# Side-chain swaps in a minibinder for a Euzebyales monooxygenase

Target, an antibiotic biosynthesis monooxygenase from Euzebyales (possibly a single domain): MAFGRIVFYPGGTEAQYQAVIDEIGPAFSDVPERIFHTAGASDGGWLMVIIWTSKEAFQRWAQEHIVPAHQRAGERGWQSQPETTDFETLHVLT

Starting design, an 83-residue minibinder: MIKDVSASLENKVLSFYVKVDKLPKRASDVLDKNSDYFKKLILSNPELLEQYKKADYIQVVVDGLDKNGEPDIGMDIFKKEKN

This is the structural model for those sequences.
């Protein structure tokens, strides 16, 4: 079973998302433990859905790359607290 | 229960790294539910107080166990309130 997480940033924008991704840099690509990543505007904010081989793999990657990226992005990044929902994925079709 | 706290400042973002037993529903709940603890921590540490004064945003990174007893991380970022 793979690990899924839905993340929603109320009031979040494409620009804020891109600023954080930019600060993650090359580490954003070529992550063997990432199965799926999608993101886009959703009513009133920015919605992301991720699927990873395990929560532990995501946790390590997020601590190493996302947390510092939030700091480097500063005011260009997220301005609100995210809402998250975790799920165990049985079926992924692309 | 808070087990450990550290902090760092970069780009006017003060990040608190907090280790707890169990993750709260929101990472920022750790600050809200322990506000006296964090006030004392900041006021008793001159370097941290200076960082807090310089910060425009607070990031909270919380390590702990999820509802299933498995390690997980929570994170929130928000604009610092005026005092």
């Amino acid at each position: 079973m793979a690990f899924g997480r839905i993340v929603f940033y109320p009031g979040g924008t494409e620009a804020q998302y891109q600023a954080v991704i930019d600060e993650i840099g090359p580490a954003f690509s070529d992550v063997p433990e990432r199965i799926f990543h999608t993101a886009g505007a959703s009513d009133g904010g920015w919605l992301m859905v991720i699927i990873w081989t395990s929560k532990e793999a995501f946790q390590r990657w997020a601590q190493e790359h996302i947390v510092p990226a939030h700091q480097r992005a500063g005011e260009r990044g997220w301005q609100s607290q995210p809402e998250t929902t975790d799920f165990e994925t049985l079926h992924v079709l692309t | 229960m808070i087990k450990d706290v550290s902090a760092s400042l970069e780009n006017k973002v003060l990040s608190f790294y907090v280790k707890v037993d169990k993750l709260p529903k929101r990472a920022s709940d750790v600050l809200d539910k322990n506000s006296d603890y964090f006030k004392k921590l900041i006021l008793s540490n001159p370097e941290l107080l200076e960082q807090y004064k310089k910060a425009d945003y607070i990031q909270v990174v919380v390590d702990g166990l999820d509802k299933n007893g498995e390690p997980d991380i929570g994170m929130d970022i928000f604009k610092k309130e005026k005092n």

The site centers on a helical stretch of the target that includes Lys55, Gln59, Gln63, Val67, His70 and Gln71. It continues into the loop from Gly74 to Gln81, and the target's Arg5 and Asp86 lie on strands near Lys55. The binder faces this surface mainly with its four strands.

All structures and binding effects described here are inferred by computation, and none has been observed in an experiment. Each variant is built on, and compared with, the best design up to that point, called the working design. Swaps always refer to binder residues.

## Gln59Tyr

The binder's Gln59, on strand 3, lies against the target's His70 and hydrogen bonds to it and to the backbone of Val67. With tyrosine here, the design is predicted to bind better.

Tyr59 keeps those interactions and adds packing against the target's Val67, while the binder's Tyr17 gains a hydrogen bond to the target's Gln71. The ring probably covers more of the helix without sacrificing a polar tip. This variant becomes the working design.

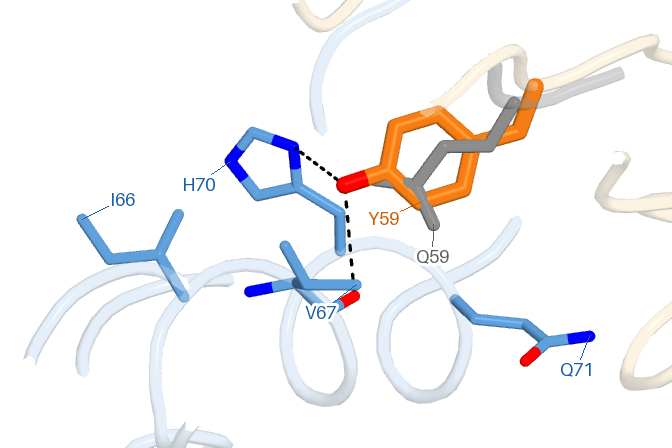
Gln59Tyr beside the target's Ile66, Val67, His70 and Gln71, with the old side chain gray, the new one orange and target residues blue. Here and below, any dashes link polar atoms that lie close in one sampled model; a bond that most other predictions lack is treated as absent in the text.

## Tyr57Ser + Ile77Leu

Tyr57, on binder strand 3, rests on the target's Glu75 and Gln79 and hydrogen bonds to the latter. Ile77, on strand 4, also meets Gln79 in the working design. Predicted affinity decreases with this pair.

The variant cannot be placed reliably on the target. Serine may be too short to reach the loop that tyrosine covers, though the effects of the two swaps cannot be separated. The pair is dropped.

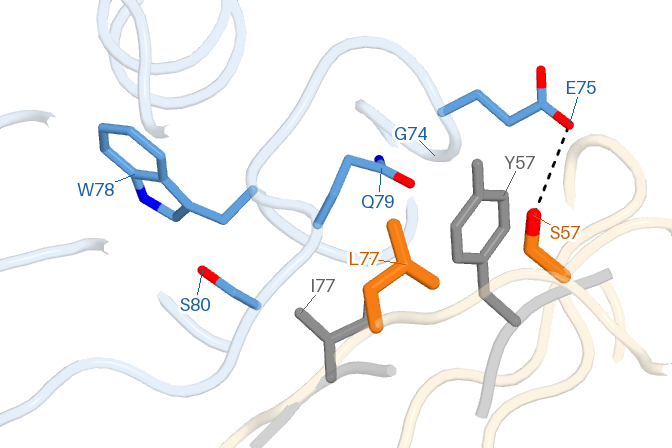
Tyr57Ser + Ile77Leu near the target's loop from Gly74 to Ser80.

## Val13Gln + Ser28His

Val13, on binder strand 2, contacts the target's Gln71 and Gly74, and Ser28, in the binder's helix, hydrogen bonds to the target's Gln81. The combination is predicted to be damaging.

Both new side chains only graze those partners. The binder's Ser8 and Glu10 also lose contacts with the target's Gln71, and Asn11 loses its bond to the backbone of the target's Arg72. This edge of the sheet seems to loosen, perhaps because glutamine fits less snugly than compact valine, although His28 may contribute. Neither swap is kept.

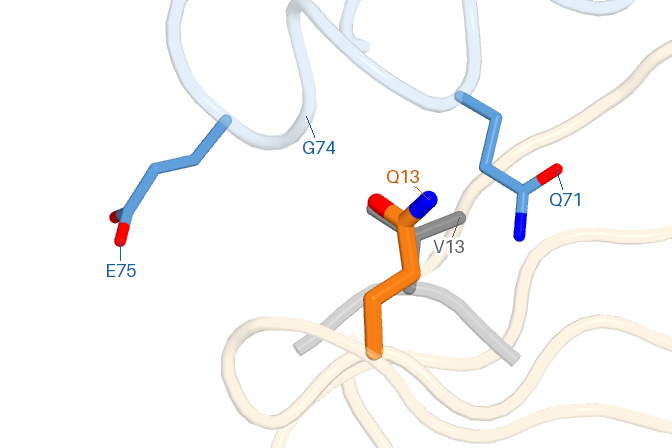
Val13Gln beside the target's Gln71, Gly74 and Glu75.

## Met75Ala

Met75 extends from binder strand 4 to the target's Ile66. Shortening it to alanine is predicted to destabilize the complex severely.

No dependable binding arrangement emerges. Methionine is long and flexible enough to fill the nonpolar space beside the helix, and a methyl group probably leaves that space empty. Met75 stays.

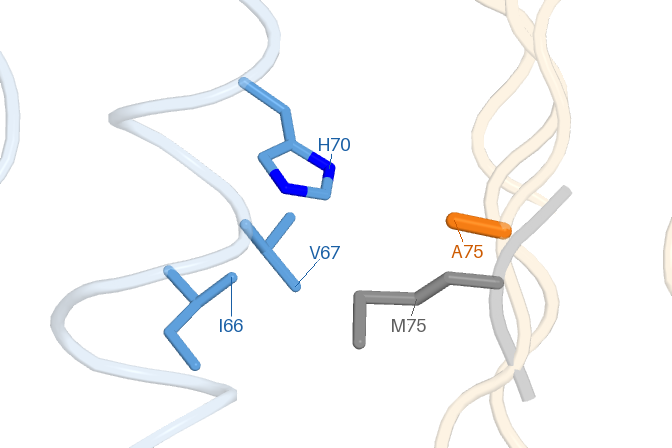
Met75Ala facing the target's Ile66, Val67 and His70.

## Ile42Phe

Ile42 sits in the binder's helix and has no persistent contact with the target. Phenylalanine is predicted to be tolerated, with essentially no change in binding.

The ring finds no lasting partner on the target either, which likely explains the neutral result. The working design keeps isoleucine.

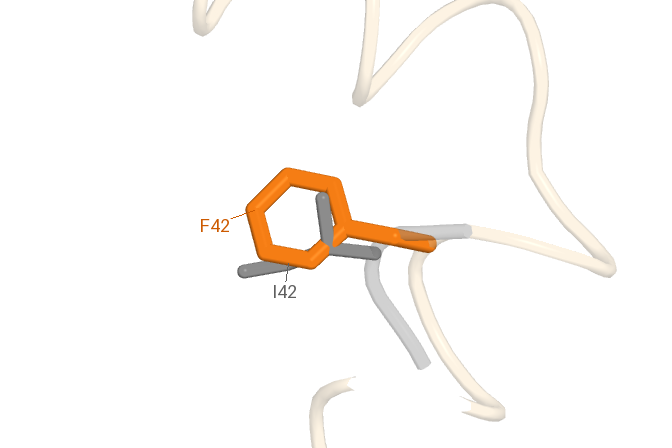
Ile42Phe, with no target residue near enough to be drawn.

## Val61Ser + Ile77Tyr

Val61, on binder strand 3, leans on the target's Val67, while Ile77 meets the target's Gln79. This variant is predicted to bind worse.

Ser61 still reaches Val67. Tyr77 spreads across the target's His70, Gly74, Trp78 and Gln79 and hydrogen bonds to the backbone of Gly74 and Glu75, so a broader set of contacts does not ensure a better prediction. Placing polar serine against a nonpolar patch may cost more than the ring gains, or the ring itself may be an awkward fit. Both swaps are set aside.

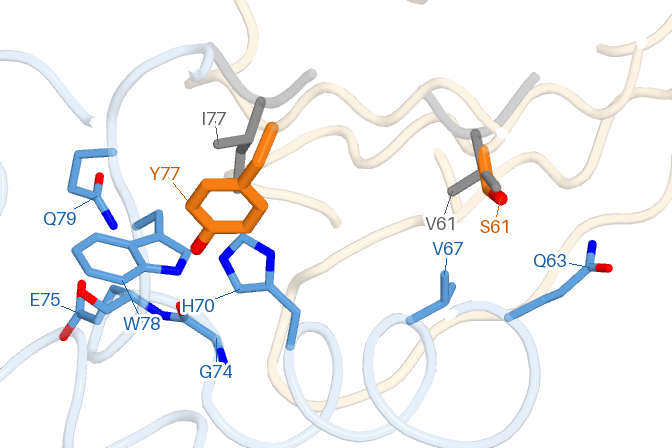
Val61Ser + Ile77Tyr along the target's Gln63, Val67, His70 and loop residues Gly74, Glu75, Trp78 and Gln79.

## Ser8Tyr

Ser8, on binder strand 1, hydrogen bonds to the target's Gln71 through both backbone and side chain. Tyrosine here lowers predicted affinity.

The backbone bond survives, but the side-chain bond gives way to simple packing on Gln71. Serine's hydroxyl sits close to the strand, where it can apparently meet the glutamine, whereas tyrosine holds its hydroxyl much farther out. Serine is retained.

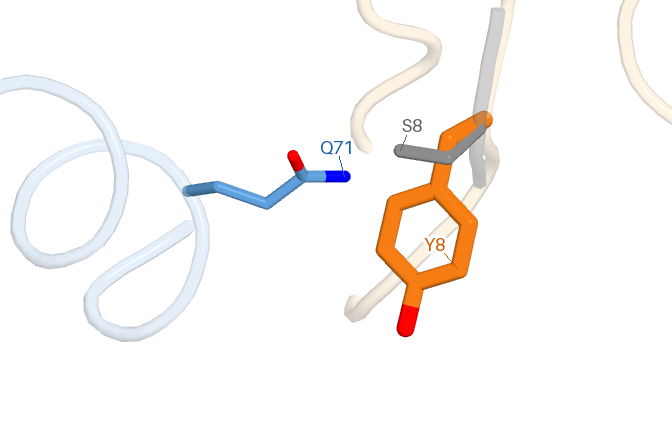
Ser8Tyr next to the target's Gln71.

## Arg26Tyr + Asp72Tyr

Arg26, in a binder loop, lies along the target's Gln81 and hydrogen bonds to it. Asp72, on strand 4, forms salt bridges with the target's Arg5 and Lys55 and a hydrogen bond with its Gln59, though it is also near the like-charged Asp86. Together the swaps are predicted to be highly damaging.

The binder's position becomes uncertain. Tyrosine cannot supply the negative charge that pairs with Arg5 and Lys55, a plausible cause, but the loss of Arg26 could matter too. The working design is unchanged.

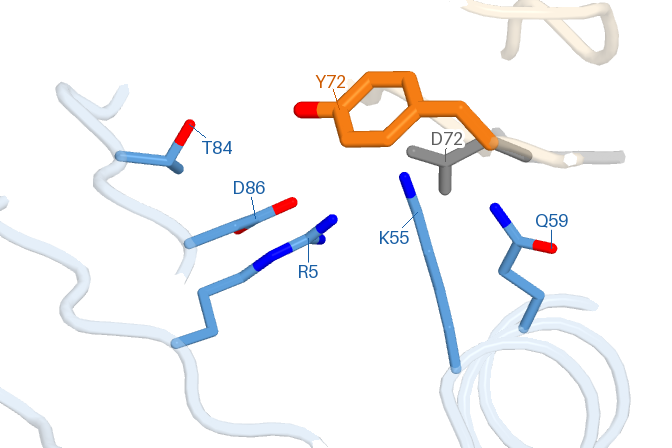
Asp72Tyr among the target's Arg5, Lys55, Gln59, Thr84 and Asp86.

## Asp72His + Ile77Asn

These swaps replace the binder aspartate that pairs with the target's Arg5 and Lys55, and the isoleucine that contacts its Gln79. The variant is predicted to bind much worse.

Modelling again fails to settle on a trustworthy complex. Histidine, like tyrosine, removes the negative charge at position 72, consistent with a need for an acid there. Asparagine also makes position 77 polar, however, so the charge has not been tested alone. Neither swap goes forward.

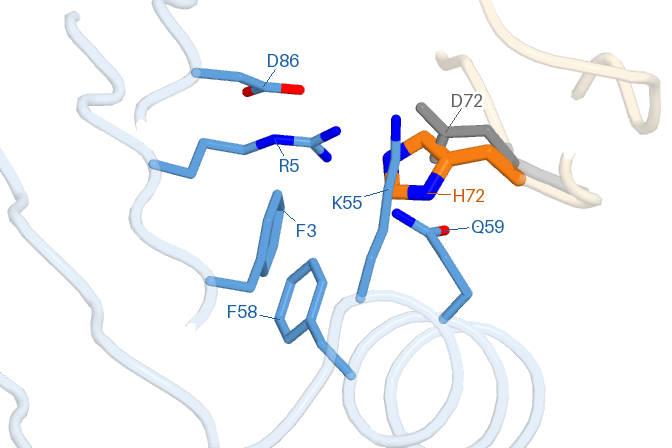
Asp72His, laid onto the earlier design's pose, near the target's Phe3, Arg5, Lys55, Phe58, Gln59 and Asp86.

## Leu9Thr + Val61Gln

Leu9, on binder strand 1, only brushes the target's Gln71, and Val61 sits against the target's Val67. Predicted affinity falls sharply when both are replaced.

There is no credible placement from which to read new contacts. Glutamine, like serine earlier, brings a polar group to a nonpolar contact, while threonine at position 9 might disturb the binder's own packing. The pair is discarded.

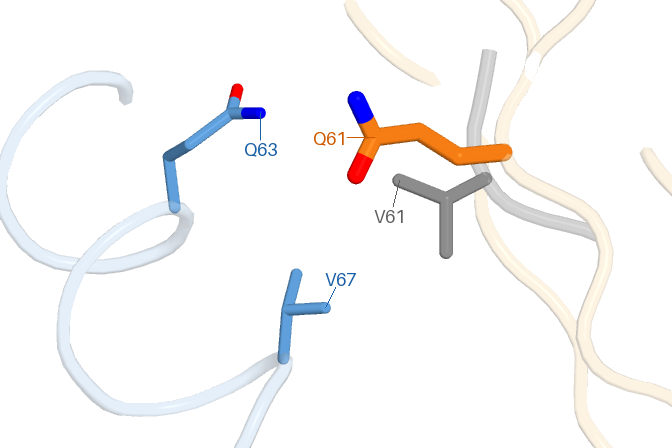
Val61Gln opposite the target's Gln63 and Val67.

## Val61Tyr

Here the binder's Val61, which contacts the target's Val67, is changed alone. The swap is predicted to destabilize the complex greatly.

The variant has no well-defined position on the target, possibly because the ring is too large for the space between sheet and helix. Alongside the serine and glutamine variants, this suggests that position 61 needs a side chain that is both small and nonpolar. Valine remains.

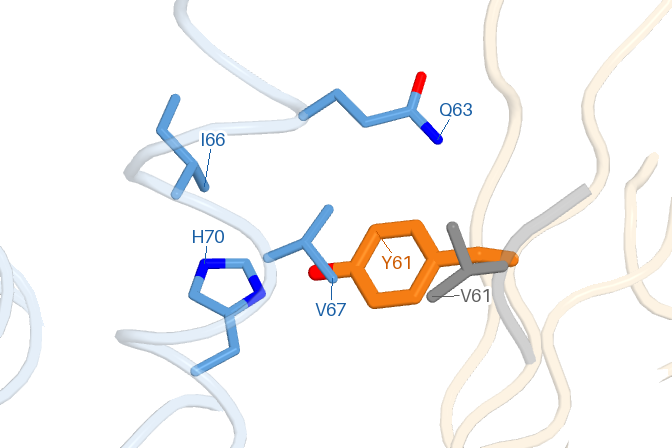
Val61Tyr beside the target's Gln63, Ile66, Val67 and His70.

## Ser15Tyr + Tyr17Phe

Ser15 and Tyr17, both on binder strand 2, hydrogen bond to the target's Gln71, and Tyr17 also covers its Val67. A large loss of binding is predicted for this pair.

How the variant would sit on the target is unresolved. Phenylalanine has no hydroxyl, and tyrosine at position 15 moves the hydroxyl outward and adds bulk, so either swap could disrupt the bonding around Gln71. Both original residues stay.

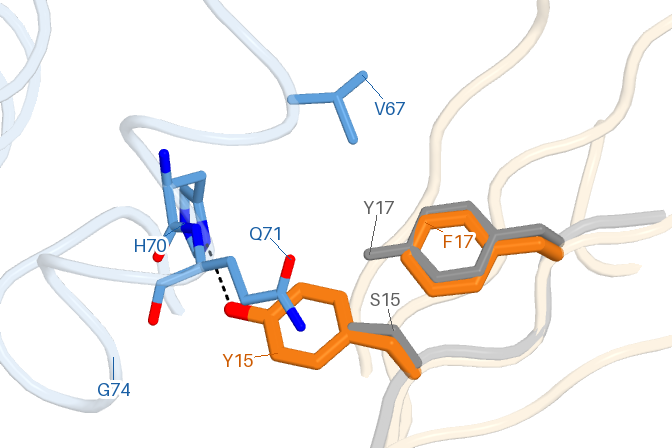
Ser15Tyr + Tyr17Phe near the target's Val67, His70, Gln71 and Gly74.

## Tyr57Arg

The binder's Tyr57 spans the target's Glu75 and Gln79, with a hydrogen bond to Gln79. With arginine, the design is predicted to bind worse.

Arg57 lies against Glu75 and forms a salt bridge with it, but loses Gln79. A charge pair on a probably exposed loop seems a poor substitute for the broad, rigid ring, a reading that also fits the serine variant. Tyrosine is kept.

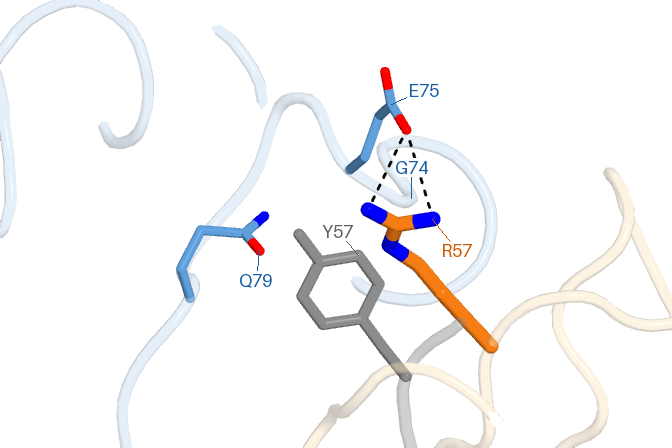
Tyr57Arg by the target's Gly74, Glu75 and Gln79.

## Ile73Leu + Ile77Leu

On binder strand 4, Ile73 contacts the target's Gln63 and Ile77 its Gln79. Changing both to leucine is predicted to be strongly advantageous.

Leu73 stays on Gln63, while Leu77 shifts to the target's His70 and Gly74. The backbones of the binder's Lys25 and Ala27 now hydrogen bond to the target's Gln81, and Tyr57 bonds to its Glu75. In exchange, Arg26 releases Gln81 and Val13 leaves Gly74.

Leucine branches farther from the backbone than isoleucine, which may let the sheet seat more comfortably. Neither swap is tested alone, so the credit belongs to the pair, although Leu77's presence here points toward Ser57 as the earlier liability. This variant becomes the working design.

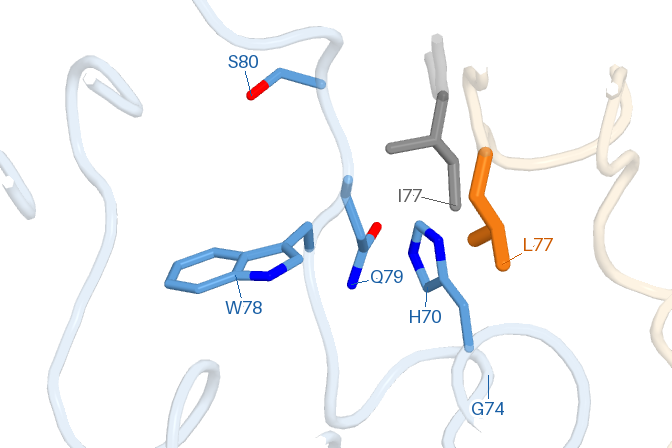
Ile77Leu among the target's His70, Gly74, Trp78, Gln79 and Ser80.

## Ala27Pro + Pro71Ser

Ala27, in the binder's helix, makes a backbone hydrogen bond to the target's Gln81. Pro71, on strand 4, skims the target's Lys55 and Gln59. Predicted affinity decreases steeply with these swaps.

Ser71 remains a marginal contact, and Pro27 no longer engages the target. The binder also loses the Lys25 bond to Gln81, Met75's contact with Ile66 and Leu77's contact with His70. Proline lacks a backbone amide hydrogen, which could explain the loss at Gln81, though Ser71 may also loosen the strand. The pair is not adopted.

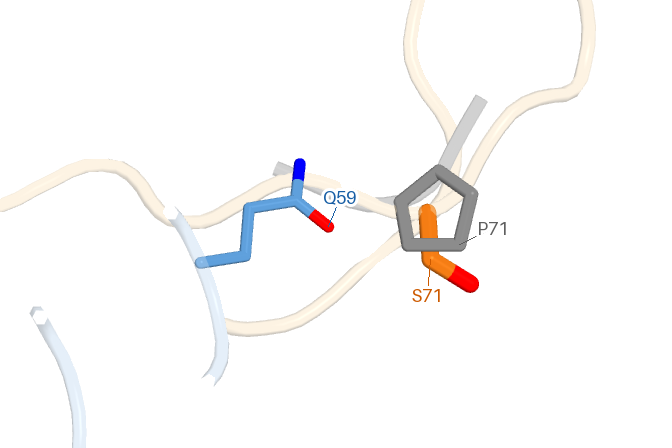
Pro71Ser near the target's Gln59.

## Ala27Leu

This variant changes only Ala27, whose backbone bonds to the target's Gln81. Leucine is predicted to be very damaging.

Leu27 keeps that bond and adds packing on Gln81, and the binder's Pro71 and Asp76 gain hydrogen bonds to the target's Lys55 and Gln81, respectively. However, the binder's Glu70 loses its salt bridge with Lys55, and Leu77 leaves the target's His70, as it did in the proline variant. The extra bulk may shift the whole binder, but the contacts do not fully explain so large a drop. Alanine stays.

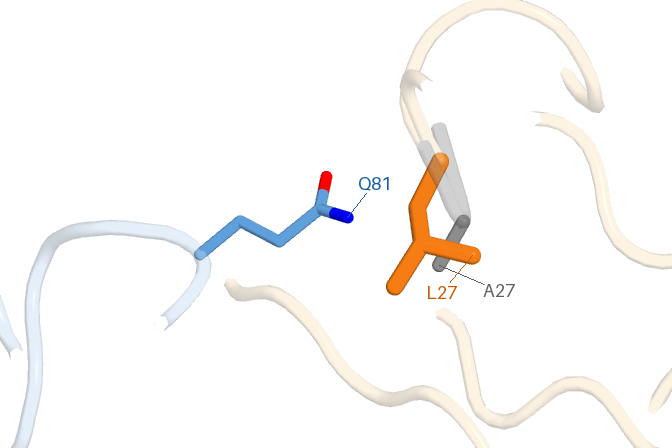
Ala27Leu next to the target's Gln81.

## Leu9Phe + Asp56Lys

The binder's Leu9 makes only glancing contact with the target's Gln71, and Asp56, in a loop, has no regular partner on the target. The variant is predicted to bind far worse.

Phe9 remains peripheral, and Lys56 just reaches the target's Glu75 without forming a salt bridge. Farther away, the binder's Asp72 separates from the target's Lys55, and Lys25 loses its bond to Gln81. These distant losses suggest a shift in the binder's fold or placement, which either swap could cause. Both are dropped.

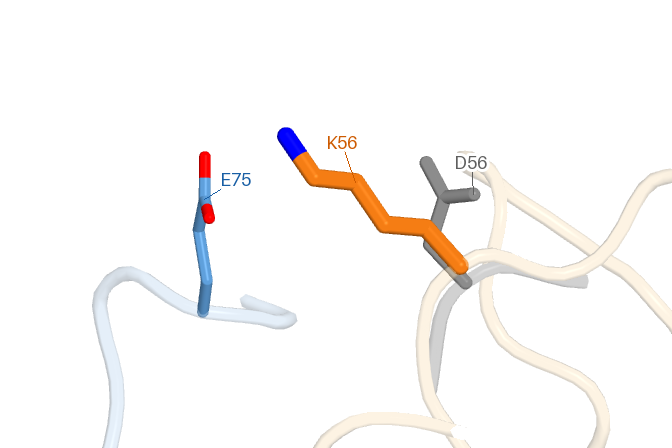
Asp56Lys near the target's Glu75.

## Ser6Glu

Ser6, on binder strand 1, makes no consistent contact with the target. Glutamate is predicted to be tolerated, leaving affinity about the same.

Glu6 also stays clear of the target, so its charge probably has little to act on. The swap is not carried forward.

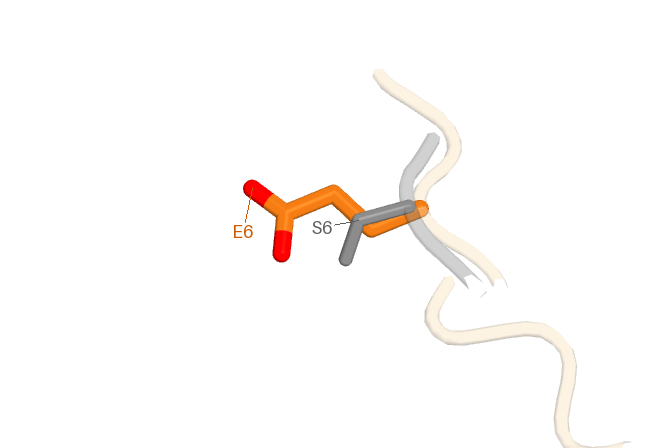
Ser6Glu, with no target residue within drawing range.

## Asp56Lys

The binder's Asp56, which has no stable target contact, now changes without Leu9Phe. The swap is predicted to destabilize the complex markedly.

No convincing bound arrangement is found. Lysine alone thus suffices for a large predicted loss, despite the acidic Glu75 nearby on the target. Interface contacts do not explain this; aspartate may help shape the binder loop leading into Tyr57. Asp56 is retained.

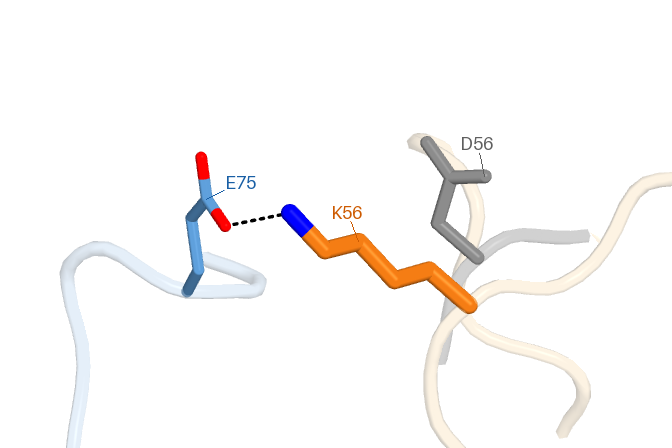
Asp56Lys, made alone, with the target's Glu75.

## Gln59Tyr + Ile73Leu + Ile77Leu

The best design overall carries these three swaps. It is predicted to bind far better than the starting design, and its interface is modelled with confidence.

Final sequence: MIKDVSASLENKVLSFYVKVDKLPKRASDVLDKNSDYFKKLILSNPELLEQYKKADYIYVVVDGLDKNGEPDLGMDLFKKEKN

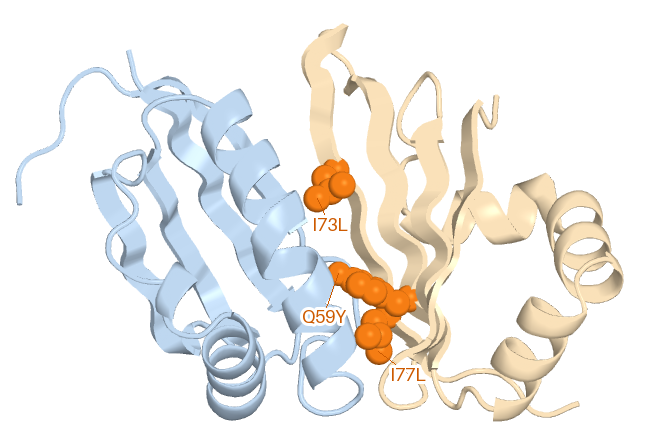
The whole final complex, with the target pale blue, the binder pale orange and the side chains that differ from the start as orange spheres.

## What this target wants from a binder

Along the target's Ile66, Val67 and His70, the predictions favor closely fitted side chains: tyrosine at binder position 59, small nonpolar valine at 61 and long methionine at 75. Leucines at 73 and 77, supported as a pair, extend this surface from the target's Gln63 to Gly74. Shortening Met75 or putting a ring at 61 is predicted to be especially costly.

Around the target's Gln71, they favor keeping the hydroxyls of the binder's Ser8, Ser15 and Tyr17 along with compact Val13, though only Ser8 is tested alone. Against the target's Glu75, tyrosine at 57 is preferred to arginine. The target's Gln81 is engaged through the binder's backbone at 25 and 27, and alanine suits 27 better than leucine or, probably, proline. The target's Arg5 and Lys55 appear to call for an acid at binder position 72, with Asp66 and Glu70 also pairing with Lys55.

The predictions argue against adding bulk or charge simply to gain a contact, and against assuming that a residue outside the interface is free to change. Ile42Phe and Ser6Glu are predicted to be tolerated, but Asp56Lys is predicted to be highly damaging.